Shaping a small helical binder against a DUF1569 protein

Let's begin with an arginine. It sits on a target loop between a lysine-bearing helix and a stretch containing proline, glycine and phenylalanine, and it offers a partner both a positive charge and a long flank to lean on. The target is a DUF1569 domain-containing protein from an Ignavibacteriota bacterium.

Here is its sequence: MFEFIEDSLLEKLSIDTKPVWGTMTAQHMIEHLVQTLKASNGNSPINDCMNPPEKFPILKKILLSNRPLPKGFVNTIVGEGLKPLQFENLDSAKNELKKEVNFFFNYFNQHPSEKPNNPTFGPLNYEEWIVFHKKHFTHHYTQFGLIPAL

And here is our starting binder, 92 residues long: SIKELIDEFLEKLDVNLDKQLEIADKGDYKKAIEGFLAFVKAVAPKDEKISKIVENVRKNNEKYRKLAEKSTDHRKMADFYIDLYEKLDALQ

Here is the predicted structure of the unmutated complex.
């Protein structure tokens, strides 16, 4: 099963769940994860990166370390504020999240050498994207109290 | 070893960066960046090479303002952290 989605934790997220920090609603957070999955699975590629290419080697070391991503790195992925919600309700956004995760694995099964661009870390291969998604989901699940804070 | 000192240093910085982000999210960006820079100085290992890197990066903090996005204090701290990490990594 998909380690970083954790269906049992996702079920605890309700429309009324409040973030421990930041201004996202529960649905904004889920839709943000959907968009990041779409960047990685060919459905909505992102061509821009906020860090210059000469920093990509050290950024990949930061990503692949055994430490969580610093919150400042994750917040830069949201972009210029909260995007308007695109799904009717939280449940439909959760269903799309699961669908985009399946698309991610199918995409790399068919395109194992592709390096979709990450807007913070630059082009990432499959294993680097797996590490990113795991840390990114962990960050936002912690943000919403689904995982205990350290 | 120098590697162990750097790993311990970075671990402390990660925890403190998260705390300073909470202050910045409440709108007190100046307090957040000053707190992070003070913490970096306070917990930096006494090793001569590490101390020189820390002071050099702190002195050059202003060049990272030019990479500003809409969350300038968050970006400034991230840029400082990336530059510090890179220079420490070069010692290993």
């Amino acid at each position: 099963m998909f380690e970083f989605i954790e269906d049992s934790l996702l079920e605890k997220l309700s429309i009324d769940t409040k973030p421990v920090w930041g201004t996202m609603t529960a649905q904004h957070m889920i839709e943000h994860l959907v968009q990041t999955l779409k960047a990685s699975n060919g459905n909505s590629p992102i061509n821009d990166c906020m860090n210059p290419p000469e920093k990509f080697p050290i950024l990949k070391k930061i990503l692949l370390s055994n430490r969580p991503l610093p919150k400042g790195f994750v917040n830069t992925i949201v972009g210029e504020g909260l995007k308007p919600l695109q799904f009717e309700n939280l449940d439909s956004a959760k269903n799309e999240l699961k669908k985009e995760v399946n698309f991610f694995f199918n995409y790399f099964n068919q395109h194992p050498s592709e390096k979709p661009n990450n807007p913070t870390f630059g082009p990432l291969n499959y294993e680097e994207w797996i590490v990113f998604h795991k840390k990114h989901f962990t960050h936002h699940y912690t943000q919403f109290g689904l995982i205990p804070a350290l | 070893s120098i590697k162990e000192l750097i790993d311990e240093f970075l671990e402390k910085l990660d925890v403190n960066l998260d705390k300073q982000l909470e202050i910045a999210d409440k709108g007190d960006y100046k307090k957040a960046i000053e707190g992070f820079l003070a913490f970096v100085k306070a917990v930096a290992p006494k090793d001569e090479k590490i101390s020189k890197i820390v002071e050099n990066v702190r002195k050059n903090n202003e060049k990272y303002r030019k990479l500003a996005e809409k969350s300038t204090d968050h970006r400034k701290m991230a840029d400082f952290y990336i530059d510090l990490y890179e220079k420490l990594d070069a010692l290993q």

The structures are computed, and every effect comes from comparing predicted interfaces, with nothing measured.

That arginine is the target's Arg67. The binder's first helix lies along Arg67, Pro70, Lys71 and Gly72, while its fourth meets Lys55, Ile58, Leu59, Lys61, Ile62 and Phe73. Each round changes the binder's best version so far, which I'll call the baseline.

With E86D and D89S, both in helix four, predicted binding comes out far weaker than the baseline's. Glu86 and Asp89 form salt bridges to the target's Lys55 and Lys61, respectively, and both touch Ile58. Shortening one acid and removing the other may undo that pairing, but the variant has no reliable pose to inspect.

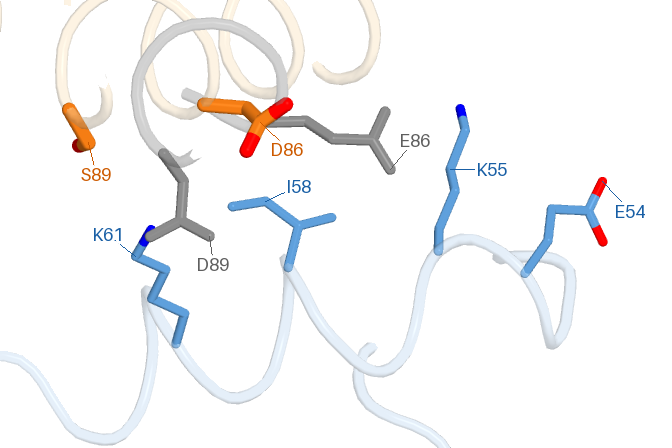
E86D and D89S near the target's Lys55, Ile58 and Lys61, with old side chains gray, new ones orange and target residues blue. Only one of the repeated predictions is pictured each time, with dashes for its possible hydrogen bonds; the description keeps to bonds found in a majority of the models.

Following L10H and R75L, predicted affinity drops sharply. In the baseline, Leu10 of helix one leans on the target's Arg67, and Arg75 of helix four on Met50. Again the placement is uncertain, and we can't divide the blame.

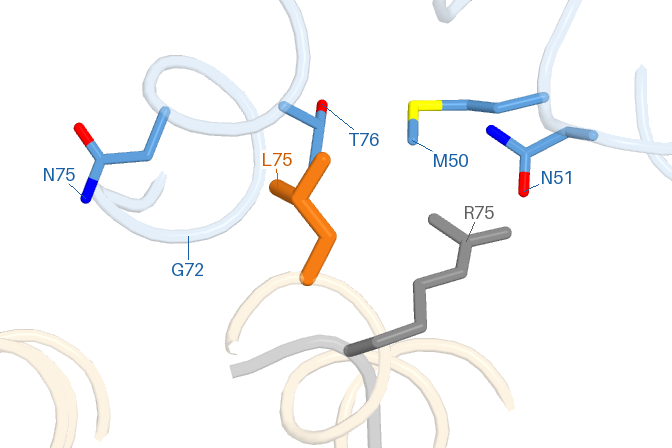
R75L laid onto the earlier pose, near the target's Met50 and Asn51.

The E86W variant is predicted to bind far less tightly. Tryptophan still touches the target's Ile58 but cannot form a salt bridge with Lys55. The binder's Asp79 picks up that lysine, apparently without making good the loss.

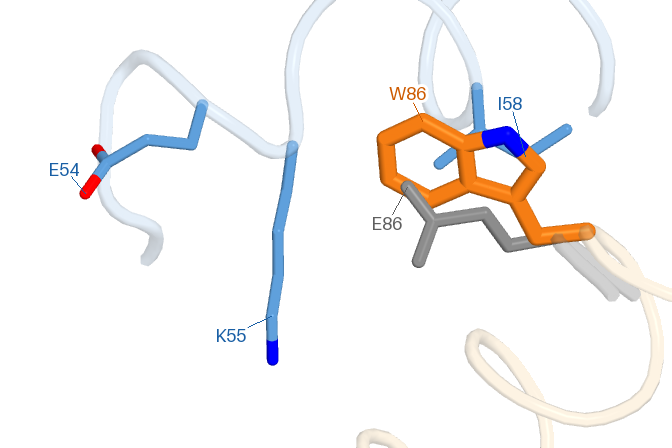
E86W beside the target's Glu54, Lys55 and Ile58.

When you put in R58F and D89E, modelled affinity falls. The binder's position 58, in helix three, has no lasting target contact either way. Glu89 only grazes the target's Lys61, giving up aspartate's salt bridge and Ile58 contact, so the extra length may be a poor fit.

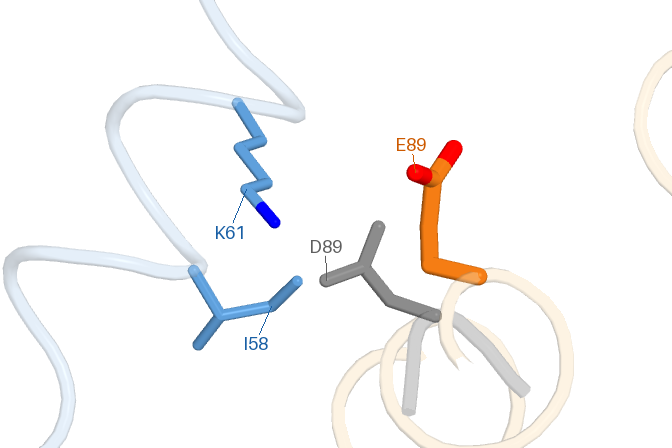
D89E beside the target's Ile58 and Lys61.

D18E with A78Q gives what is predicted to be a worse binder. In helix four, Gln78 improves on alanine's faint contact, meeting the target's Phe73 and hydrogen bonding to the Gly72 backbone. But in helix one, Glu18 loses aspartate's hydrogen bond to the Lys71 backbone, Asp14 loses its salt bridge to Arg67, and Leu17 leaves Pro70. Those losses probably outweigh the gains.

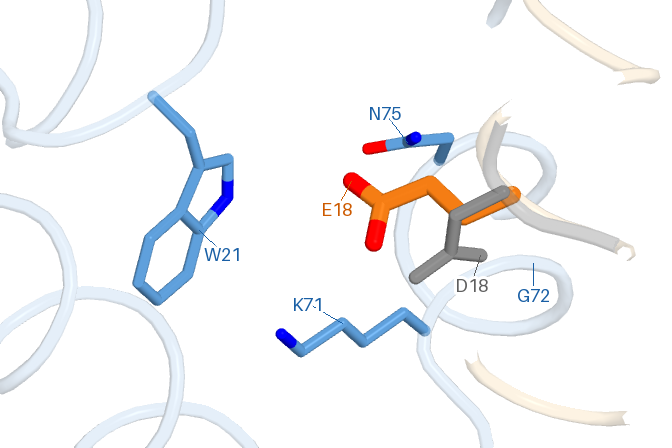
D18E near the target's Lys71 and Gly72, with the old binder laid onto the new pose.

For E86D alone, predicted binding heads downward. The charge is unchanged and the target's Ile58 stays in contact, but the Lys55 bridge goes, even as Asp79 forms one. The binder's Asp89 also loses its packing. Reach seems to matter along with charge.

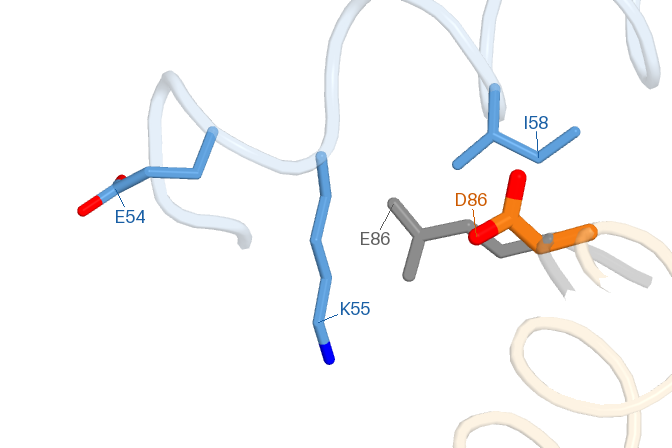
E86D beside the target's Lys55 and Ile58.

With Y85I and D89A, computed binding comes out much weaker. Tyr85, in helix four, rests on the target's Ile58 and Ile62 and hydrogen bonds to Arg67. Isoleucine can't supply that bond, nor alanine the Lys61 bridge. Either could matter, and no dependable pose emerges.

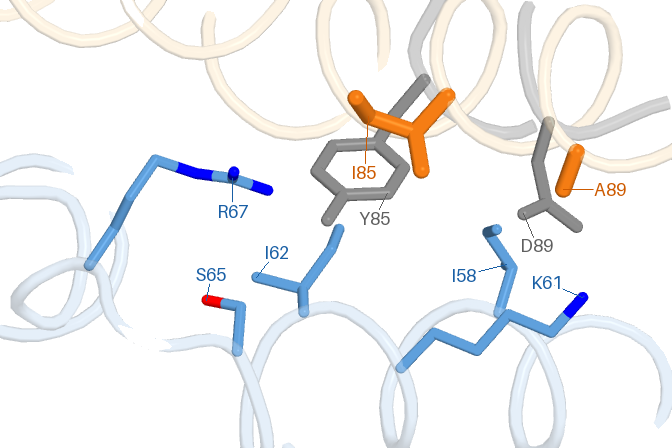
Y85I and D89A near the target's Ile58, Lys61, Ile62 and Arg67.

After I53L and D89E, predicted affinity decreases. Position 53, in helix three, stays clear of the target. Glu89 keeps the target's Ile58 this time but again lacks the Lys61 bridge, which makes it the likelier cause.

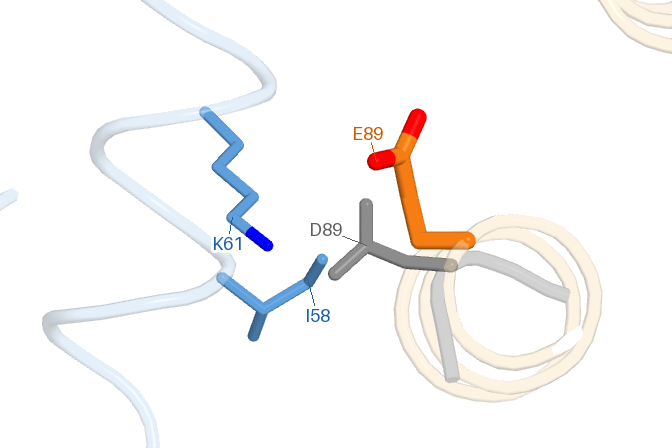
D89E with the target's Ile58 and Lys61.

The variant carrying R75K and D89W is expected to bind less tightly. Lys75 retains the target's Met50 and adds a hydrogen bond to Asn51. Trp89 covers Ile58 and Lys61 but has no charge to pair with the lysine. I suspect that missing bridge, though the swaps come together. Our baseline is still the starting design.

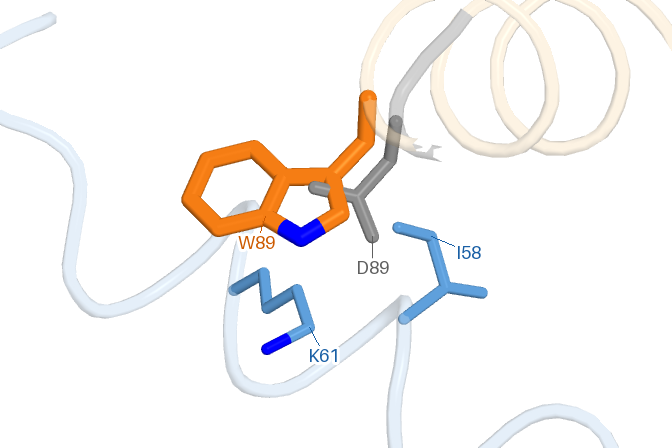
D89W against the target's Ile58 and Lys61.

Put L21I into helix one, and predicted affinity rises. Leucine touches the target's Lys71 and Gly72, while isoleucine here touches just Lys71. Its branching nearer the backbone may suit this spot, but the contacts don't explain the gain. Ile21 joins the baseline.

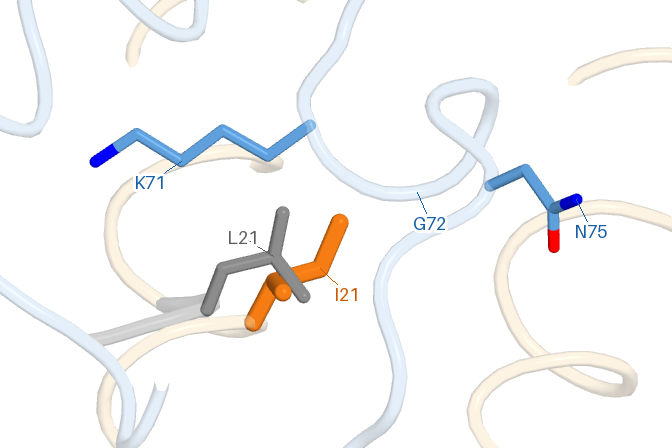
L21I beside the target's Lys71, Gly72 and Asn75.

H74R with A78L, both in helix four, makes for a better binder in the prediction. Arg74 trades histidine's contact with the target's Val78 for light brushes with Lys71, Gly72 and Thr76. Leu78 settles against Gly72, where alanine had no lasting contact. Glycine leaves room that leucine plausibly fills, though neither swap is tested alone. We carry both forward.

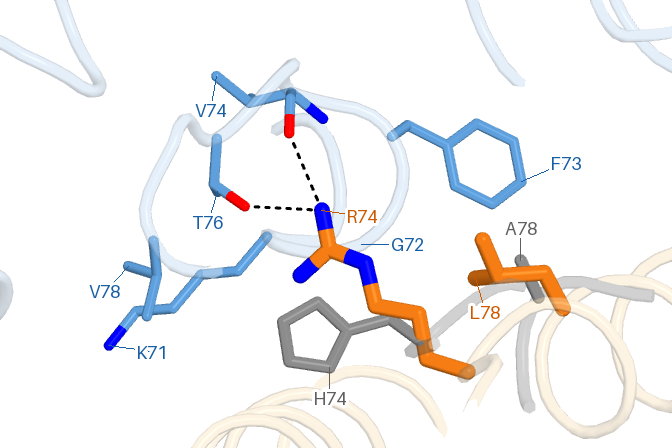
H74R and A78L near the target's Lys71, Gly72, Phe73, Thr76 and Val78.

For I82L, the predicted direction is down. This helix-four residue contacts the target's Leu59 and Phe73 either way, but the neighboring binder residue Tyr81 loses Pro70. Shape appears to count even between equally greasy side chains.

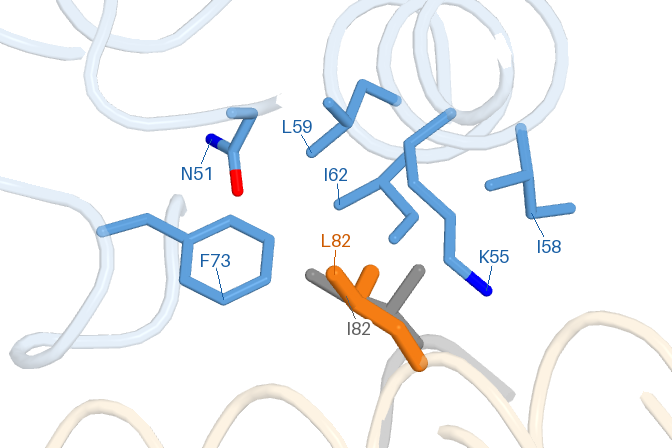
I82L among the target's Lys55, Ile58, Leu59 and Phe73.

With I53V and Y64K, predicted binding comes out stronger. Both sit in helix three, and neither holds a target contact before or after. The binder's Ile82 gains contact with Lys55, so a shift in helix packing is possible, but the cause is unclear. Both enter the baseline.

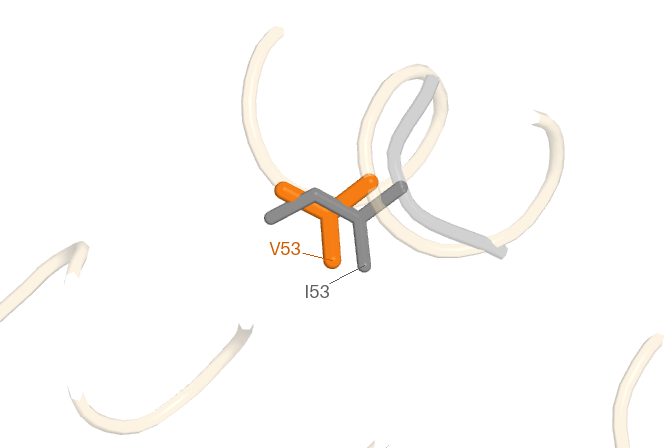
I53V, with no target residue close enough to draw.

Following D18E and I21R, modelled affinity decreases steeply. Glu18 again lacks the hydrogen bond to the target's Lys71 backbone. Arg21 touches Gly72, as Ile21 does in this baseline, but brings positive charge near Lys71, which may be unwelcome. Farther off, the binder's Asp83 loses its Lys55 bridge, and Arg75 its hydrogen bond to Asn51.

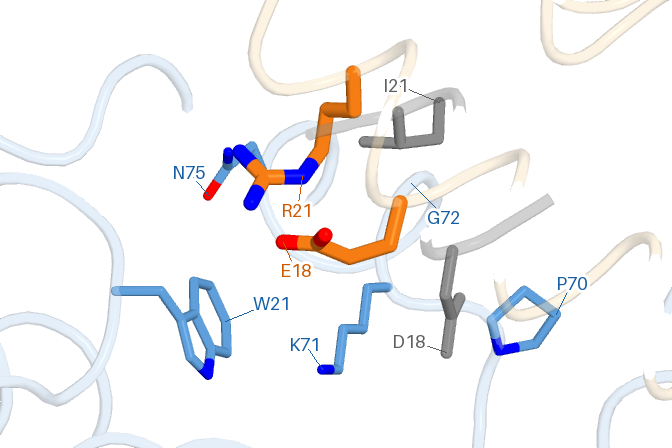
D18E and I21R near the target's Pro70, Lys71 and Gly72.

The E86I variant is computed to bind much less tightly. Isoleucine keeps the target's Ile58, but both position 86 and the binder's Asp83 lose their bridges to Lys55. As with tryptophan and aspartate, touching Ile58 seems insufficient.

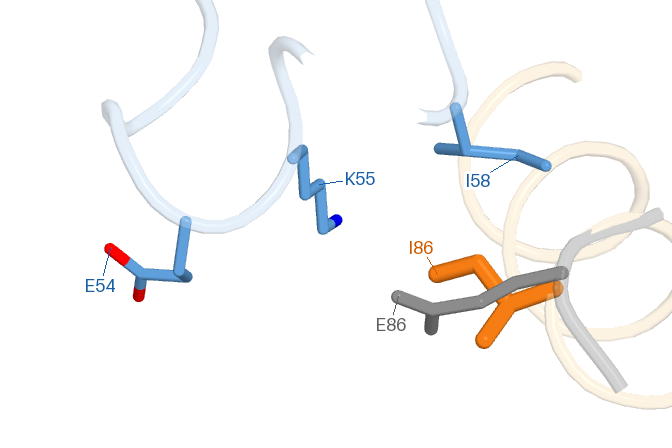
E86I beside the target's Lys55 and Ile58.

When you put in Y85W, predicted affinity falls. The larger ring keeps the target's Ile58 and Ile62 and adds Lys61, but the hydrogen bond to Arg67 disappears, and the binder's Ile82 slips off Lys55. Tyrosine's hydroxyl is apparently worth more than extra surface.

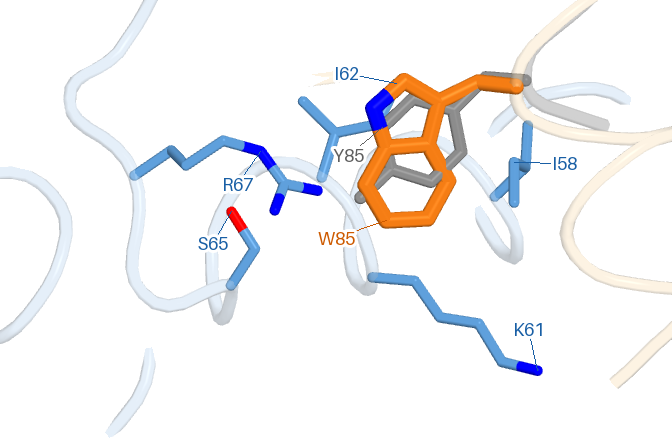
Y85W among the target's Ile58, Lys61, Ile62 and Arg67.

So the best design carries L21I, I53V, Y64K, H74R and A78L. It has a confidently modelled interface and is predicted to bind far better than the start.

Its sequence is: SIKELIDEFLEKLDVNLDKQIEIADKGDYKKAIEGFLAFVKAVAPKDEKISKVVENVRKNNEKKRKLAEKSTDRRKMLDFYIDLYEKLDALQ

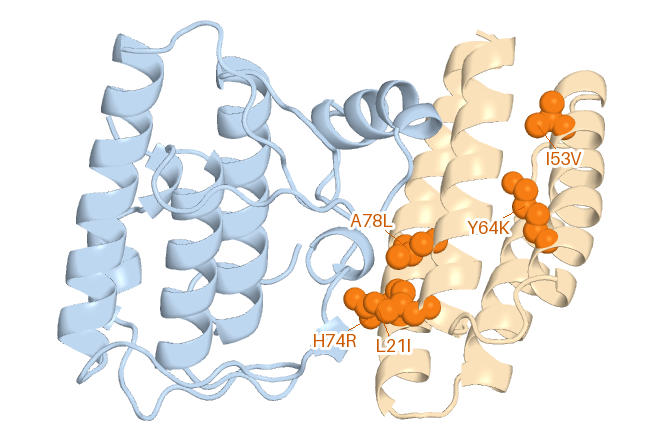
The final complex, with the target pale blue, the binder pale orange and changed side chains as orange spheres.

What does this target want? The predictions favor acids of the right length facing its positive charges. The clearest case is binder Glu86, alongside Asp83, at the target's Lys55. Asp89 at Lys61 and Asp18 at the Lys71 backbone also look preferred, though they are only changed in paired swaps. Asp14 and Glu22, both untested, pair with Arg67 and Lys71.

Among these charges, the predictions favor closely fitted packing: binder Ile82 on the target's Leu59 and Phe73, Tyr81 on Pro70 and Phe73, and Ile21 at Gly72, with Leu78 and Arg74 as a pair near Gly72 and Val78. Position 85 does best with tyrosine, which covers Ile58 and Ile62 while bonding to Arg67. The predictions argue against trading these polar bonds for bulk, and against assuming that a similar side chain will do, whether aspartate for glutamate at 86 or leucine for isoleucine at 82.